# Mutational analysis of a nanobody designed against a glutamyl-tRNA amidotransferase

The starting design was a 124-residue nanobody, modelled against a largely helical site on glutamyl-tRNA amidotransferase from *Burkholderia ubonensis* (the sequence may cover only one domain).

Target: MTTLIERIRQDALAARKARETEKGTFLITLLAEAAKVGKDDGNRESTDAEVTAVIKKFIKNTDETLRALGDKAPESRARLEAELAILQAYLPRQATEDEVRASVARYVAELLERNPKQMGVVMGKLNAEFDGNFDKGLASKLVKEALAG

Starting nanobody: QVQLQESGGGLVQPGGSLRLSCAASGRTSDSDAMGWFRQAPGKGREFVASIIESIGLIDYTDSVKGRFTISRDNAKNTMYLQMNNLKPEDTATYYCAREGKRNYNFRDGDDLHWGQGTQVTVSS

In silico complex, binder last:
Amino acid sequence: MTTLIERIRQDALAARKARETEKGTFLITLLAEAAKVGKDDGNRESTDAEVTAVIKKFIKNTDETLRALGDKAPESRARLEAELAILQAYLPRQATEDEVRASVARYVAELLERNPKQMGVVMGKLNAEFDGNFDKGLASKLVKEALAG
Amino acid sequence: QVQLQESGGGLVQPGGSLRLSCAASGRTSDSDAMGWFRQAPGKGREFVASIIESIGLIDYTDSVKGRFTISRDNAKNTMYLQMNNLKPEDTATYYCAREGKRNYNFRDGDDLHWGQGTQVTVSS
């Protein structure tokens, strides 16, 4: 079973061999940050969870930059969008809005009583089902609405 | 000012093994790319292997994969190339190299600091 950081290493090598310089440079930058987590904590290999957290931070920063650019600098936008696509390919599948809605409805229907204090219970069940891979803002809004009704 | 000195070359029969060493005589970083190139008689210098220790990135040319292993001992400031199952086509002068400035494509050989070379001859 290949670790996430080793997958990224192999992709960086492939980009170098294919002479995809921009992709290779980007992946080496990602590896520097990903490897640093474990190195700084006892000079060990970074775990898949730690590497995932670094990837999510890169995605967040890239999204913020894209929003700041708006429709300006189309070449920079294209590069950042390509980098975002690369990063997203390393992450587990995210639950769709429809999947979250269906699960919220199901978990709320299973409650003995529906009140706002049950928010944590339902959010906990969603987290266990999707392993954290869902839009938590959307989910909390949906749960709040369902519990109020 | 980093200076590189290769050692460990020699004459060996096909199927044999050698270990090359590259001692660096200055401060180096485990984030710097280091590696090996080789030059056979009448040919250009070609990439063999590279390592960036800090991120665990190790790269080999296809013809040496599974036979050669690159490693680095940061405490001794020394890089190694373990060469197993040597073939006559591995005969060449082997050069240690270190990036002179950030070089994300080490394979091209541009802007590298070079050692003086050590001869490896694989012959019956």

Numbering is sequential along each chain and follows no antibody scheme. In CDR2, Ile55 packed against target Leu31 and Ala32 and made a backbone hydrogen bond to target Arg9, while Leu57 lay against target Arg9, Leu13 and Ile28. Asp59 touched target Leu13 and, with Ser50, made polar contacts to target Arg16. From CDR3, Tyr104 rested on target Ile28 and Arg107 on target Arg16. The nanobody's Asp30, Asp62 and Asp108 formed salt bridges with target Lys39, Lys17 and Arg19, respectively, and its Lys65 lay near the like charge of target Lys17.

All structures and outcomes here were computed by structure prediction, and none was measured in an assay. Each trial made one mutation in the incumbent, the best nanobody so far, and was judged against it.

## 1. Asparagine 105 to lysine

Mutating asparagine 105 to lysine, in CDR3, produced a large predicted loss. Asn105 had only brushed target Arg16, and the variant could not be placed reliably. A longer, positive side chain may have been unwelcome beside that arginine.

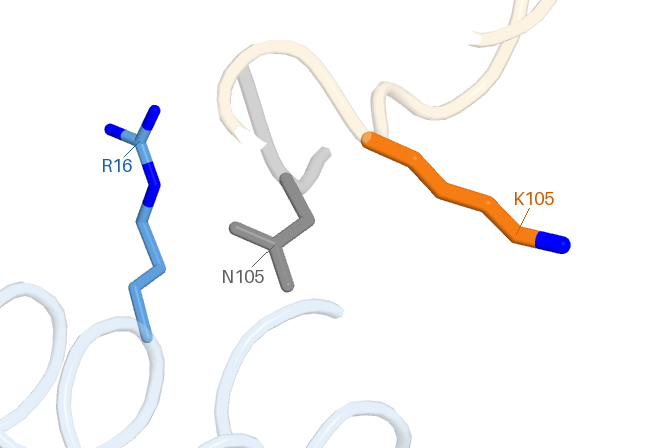
Asparagine 105 (gray) to lysine (orange), with target Arg16 in blue. The close-ups each come from a single predicted structure, whose polar contacts are dashed; the discussion ignores those that don't recur across predictions.

## 2. Phenylalanine 106 to methionine

With phenylalanine 106 changed to methionine, the modelled interaction became weaker. This CDR3 residue had made only glancing contact with target Arg16, yet the variant's placement was uncertain. The ring may have helped shape the loop, though its contacts did not establish this.

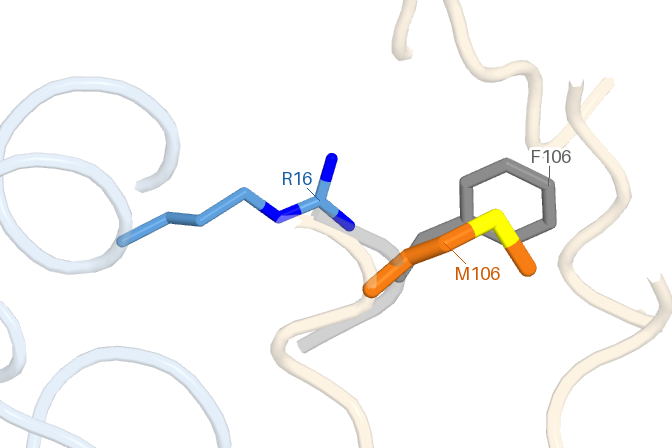
Phenylalanine 106 to methionine, beside target Arg16.

## 3. Leucine 57 to tryptophan

The mutation of leucine 57 to tryptophan was computed to be strongly unfavorable. Leu57 had nestled among target Arg9, Leu13 and Ile28, whereas the variant found no dependable binding mode. The indole was probably too large for that space.

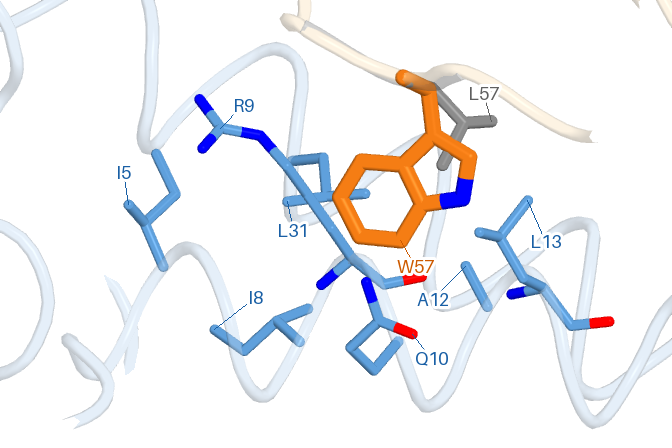
Leucine 57 to tryptophan, overlaid on the earlier pose near target Arg9, Leu13 and Leu31.

## 4. Serine 54 to proline

Changing serine 54 to proline made the modelled interaction much weaker. Ser54 had skimmed target Ala35 and Lys39, and the variant's position was poorly defined. Proline restricts the backbone and lacks an amide hydrogen, so it may have distorted CDR2 just before Ile55.

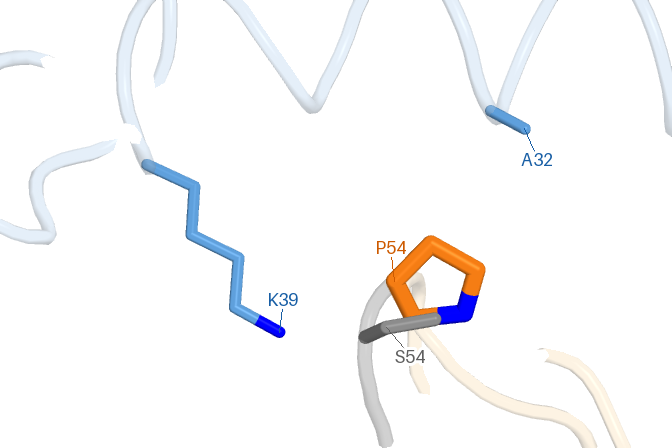
Serine 54 to proline, with target Ala32 and Lys39.

## 5. Glycine 56 to glutamate

Glycine 56 to glutamate gave a predicted gain. Where glycine had scarcely reached target Arg9, the new carboxylate formed a salt bridge with it. In CDR3, Asn105 also came to pack on target Arg16 and hydrogen-bond to its backbone, so the benefit may have extended beyond CDR2. This variant became the incumbent.

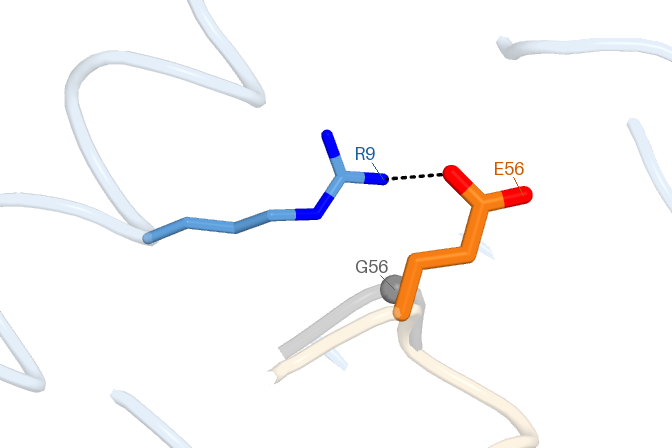
Glycine 56 to glutamate, beside target Arg9.

## 6. Tyrosine 104 to valine

Mutating tyrosine 104 to valine strengthened the modelled interaction. In the incumbent, Tyr104 had only grazed target Thr21 and Thr25, and valine did the same, so the contacts left the gain unexplained. Val104 was carried forward with Glu56.

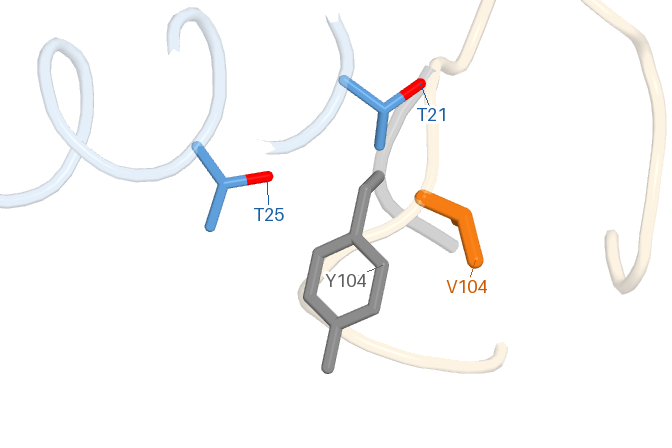
Tyrosine 104 to valine, with target Thr21 and Thr25.

## 7. Glutamate 56 to arginine

The charge reversal of glutamate 56 to arginine was computed to be favorable. The salt bridge to target Arg9 gave way to a backbone hydrogen bond with that residue. Arg56 also reached a target loop, hydrogen-bonding to the backbone of Asn43 and forming a salt bridge with Glu45, while the nanobody's Ile55 gained packing on target Ala35. These additions apparently outweighed the like charge of target Arg9 nearby. The incumbent now carried Arg56 and Val104.

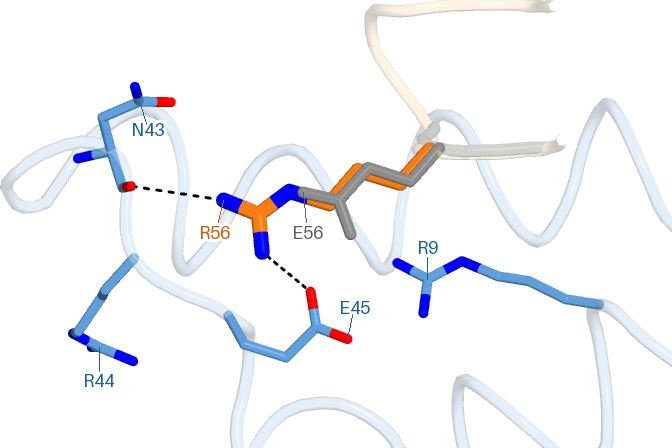
Glutamate 56 to arginine, among target Arg9, Asn43, Arg44 and Glu45.

## 8. Glycine 100 to arginine

Glycine 100 to arginine left the modelled interaction essentially unchanged. Neither residue made lasting contact with the target from this CDR3 position, which probably explained the tolerance. The incumbent was retained.

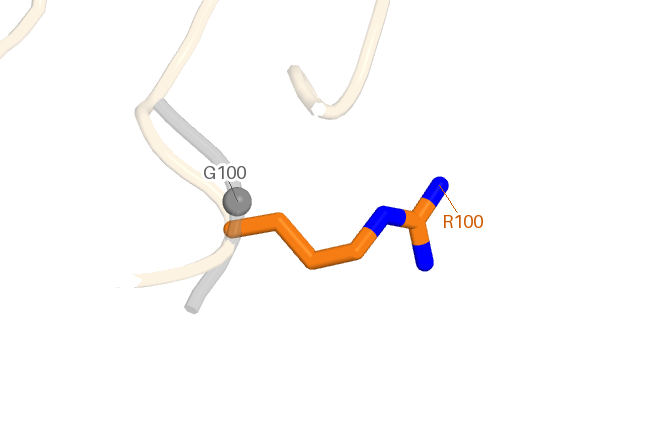
Glycine 100 to arginine, with no target residue close enough to be drawn.

## 9. Aspartate 108 to leucine

Changing aspartate 108 to leucine brought a predicted loss. Asp108 by then touched target Arg19 only lightly, and leucine held no stable contact. The nanobody's Lys65 also ended up near target Lys17. Even a loosely placed acid may have helped offset this positive surface.

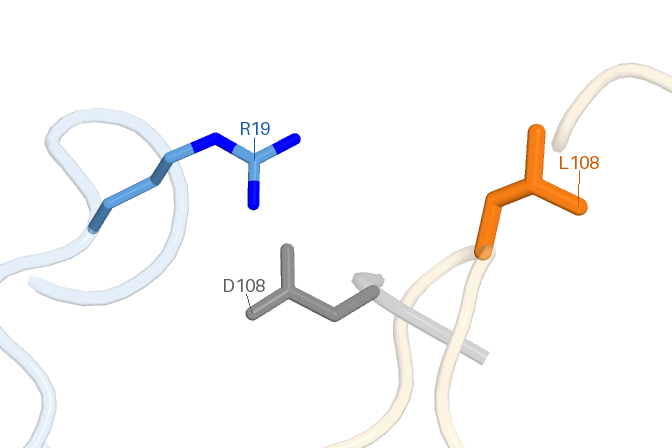
Aspartate 108 to leucine, near target Arg19.

## 10. Aspartate 59 to glutamate

Lengthening aspartate 59 to glutamate was computed to be strongly unfavorable. Glutamate kept the packing on target Leu13 and added a salt bridge to target Arg16, which the incumbent lacked. However, the nanobody's Arg107 lost its packing on that arginine, and its Lys65 approached target Lys17. The extra methylene may have won one ion pair at the expense of the surrounding fit.

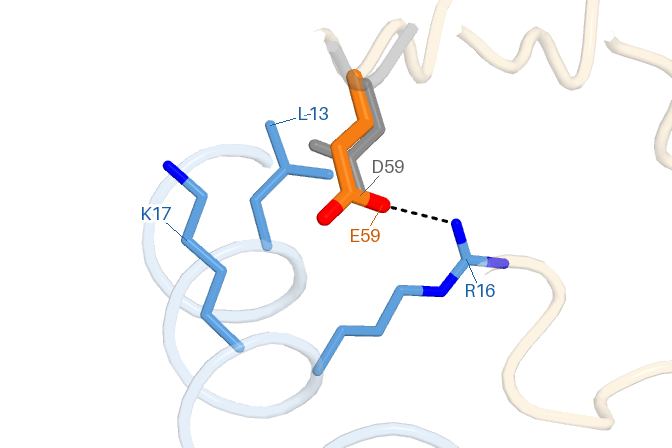
Aspartate 59 to glutamate, with target Leu13, Arg16 and Lys17.

## 11. Asparagine 103 to aspartate

Mutating asparagine 103 to aspartate made no appreciable predicted difference. A faint contact between this CDR3 position and target Thr25 became firmer packing, but the new charge formed no salt bridge. The mutation was not kept.

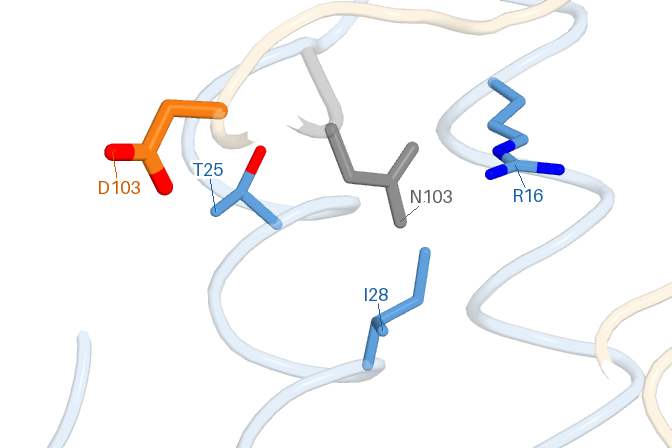
Asparagine 103 to aspartate, with target Arg16, Thr25 and Ile28.

## 12. Asparagine 105 to serine

Shortening asparagine 105 to serine caused a large predicted loss. Asn105 had packed on target Arg16 and hydrogen-bonded to its backbone. Serine sustained neither contact, and the nanobody's Lys65 again lay near target Lys17. Together with the lysine result, this suggested a need for a neutral polar group of intermediate reach.

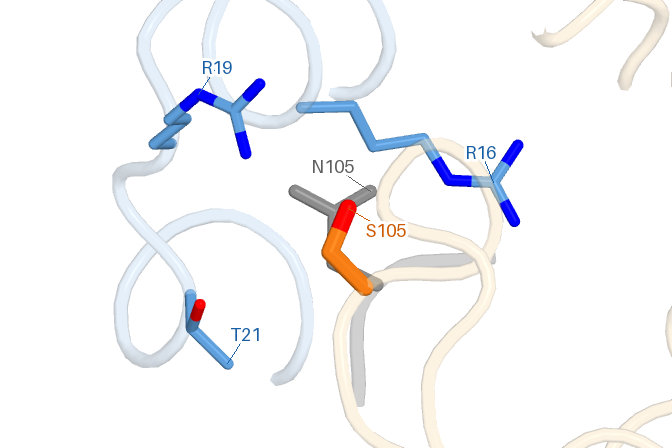
Asparagine 105 to serine, with target Arg16, Arg19 and Thr21.

## 13. Isoleucine 55 to phenylalanine

When isoleucine 55 was changed to phenylalanine, the modelled interaction weakened sharply. Ile55 had covered target Leu31, Ala32 and Ala35 while making its backbone hydrogen bond to target Arg9. The variant had no reliable placement, perhaps because a rigid ring could not sit as close to the helix.

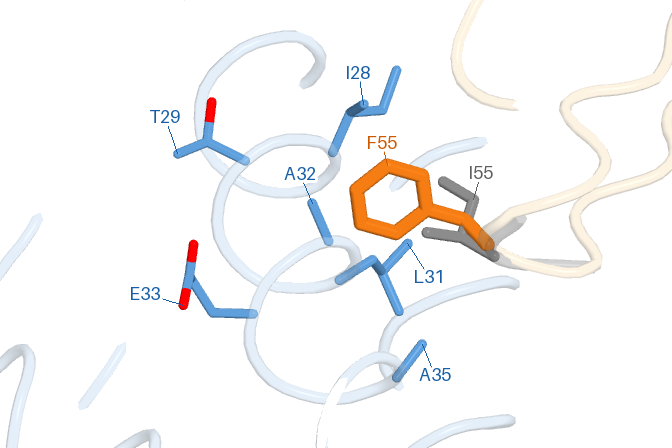
Isoleucine 55 to phenylalanine, overlaid on the earlier pose near target Leu31, Ala32 and Ala35.

## 14. Isoleucine 58 to tryptophan

Isoleucine 58 to tryptophan was computed to be roughly neutral. Both side chains made only marginal contact with target Leu13, suggesting that the added bulk lay outside the interface. The nanobody's Ser50 and Asp59 regained their polar contacts with target Arg16 without clear benefit, and the incumbent stood.

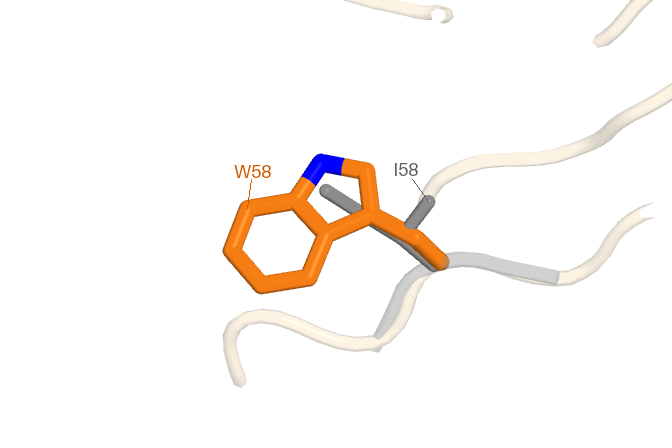
Isoleucine 58 to tryptophan, with no target residue near enough to be shown.

## 15. Phenylalanine 106 to leucine

Mutating phenylalanine 106 to leucine led to a large predicted loss. Phe106 again had only a slight contact with target Arg16, yet the variant could not be positioned with confidence. Since methionine had also fared poorly, hydrophobicity alone seemed insufficient, and the ring may have supported CDR3.

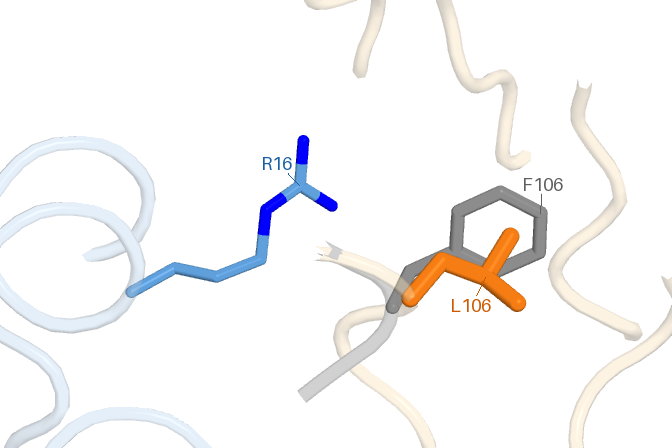
Phenylalanine 106 to leucine, beside target Arg16.

## 16. Leucine 57 to phenylalanine

With leucine 57 changed to phenylalanine, the modelled interaction became far weaker. Leucine's packing against target Arg9, Leu13 and Ile28 gave way to an uncertain pose. As with tryptophan, the likely cause was an aromatic ring in a space suited to a smaller, branched side chain.

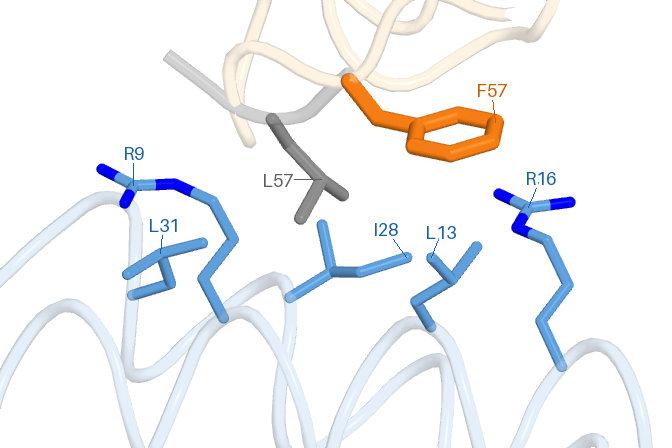
Leucine 57 to phenylalanine, among target Arg9, Leu13, Arg16, Ile28 and Leu31.

## 17. Arginine 56 to glycine

Returning arginine 56 to glycine produced a large predicted loss. The links to target Asn43 and Glu45 disappeared, and the hydrogen bond to target Arg9 dwindled to a light touch. Relief from the neighboring like charge evidently did not compensate. Both long, charged residues had thus outperformed glycine, probably by reaching polar partners.

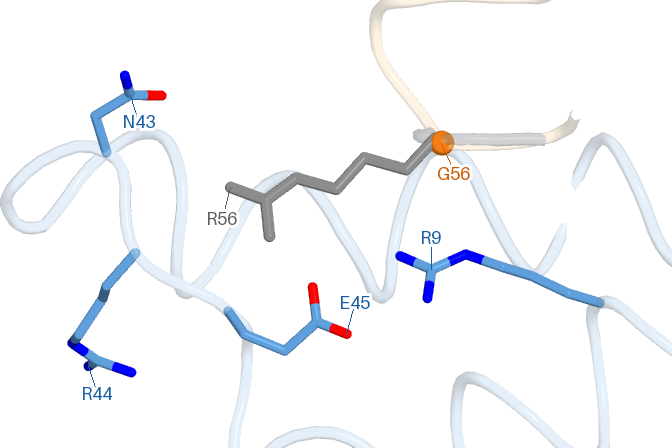
Arginine 56 to glycine, with target Arg9, Asn43, Arg44 and Glu45.

## 18. Aspartate 59 to tyrosine

The mutation of aspartate 59 to tyrosine was computed to be highly unfavorable. Asp59 had packed on target Leu13, whereas the variant settled into no convincing pose. Glutamate had kept the charge and also lost ground, so limited room was the simplest explanation for both results.

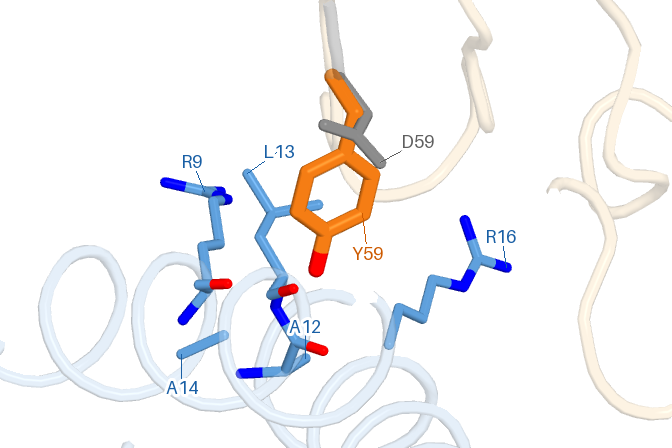
Aspartate 59 to tyrosine, overlaid on the earlier pose near target Arg9, Leu13 and Arg16.

## The final design and what the target favored

The best design emerged from trial 7 and differed from the start by glycine 56 to arginine and tyrosine 104 to valine. Its interface was modelled with confidence, and its predicted interaction was far stronger than that of the starting nanobody.

Final nanobody: QVQLQESGGGLVQPGGSLRLSCAASGRTSDSDAMGWFRQAPGKGREFVASIIESIRLIDYTDSVKGRFTISRDNAKNTMYLQMNNLKPEDTATYYCAREGKRNVNFRDGDDLHWGQGTQVTVSS

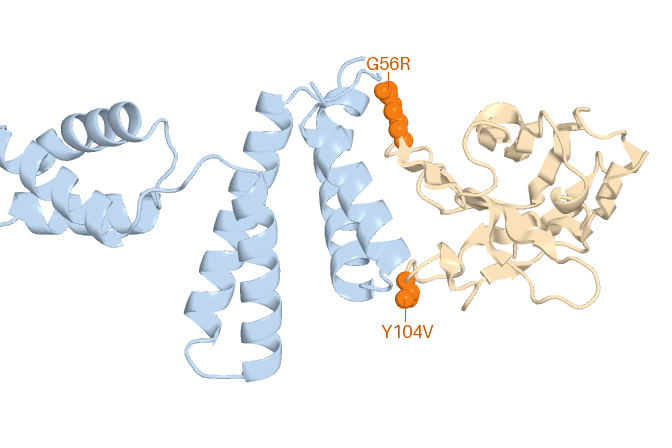
The final complex, with the target in pale blue, the nanobody in pale orange and the mutated side chains as orange spheres.

The predictions favored an interface built around branched aliphatic residues in CDR2: Ile55 on target Leu31, Ala32 and Ala35, and Leu57 among target Arg9, Leu13 and Ile28, with Ile52 also touching target Ile28. Position 56 did best with arginine, which reached target Asn43 and Glu45, and position 59 with a short aspartate against target Leu13.

In CDR3, they favored asparagine at 105 to engage target Arg16, phenylalanine at 106, aspartate at 108 and valine over tyrosine at 104. The nanobody's Arg107 packed on target Arg16 and Lys17, and its Asp30 and Asp62 paired with target Lys39 and Lys17, although these three positions went untested. Positions 58, 100 and 103 each tolerated the one mutation tried.

The predictions argued against aromatic rings at nanobody positions 55, 57 and 59, proline at 54, glycine at 56, and lysine or serine at 105. They also disfavored glutamate at 59, where a new salt bridge came with a poorer fit around it.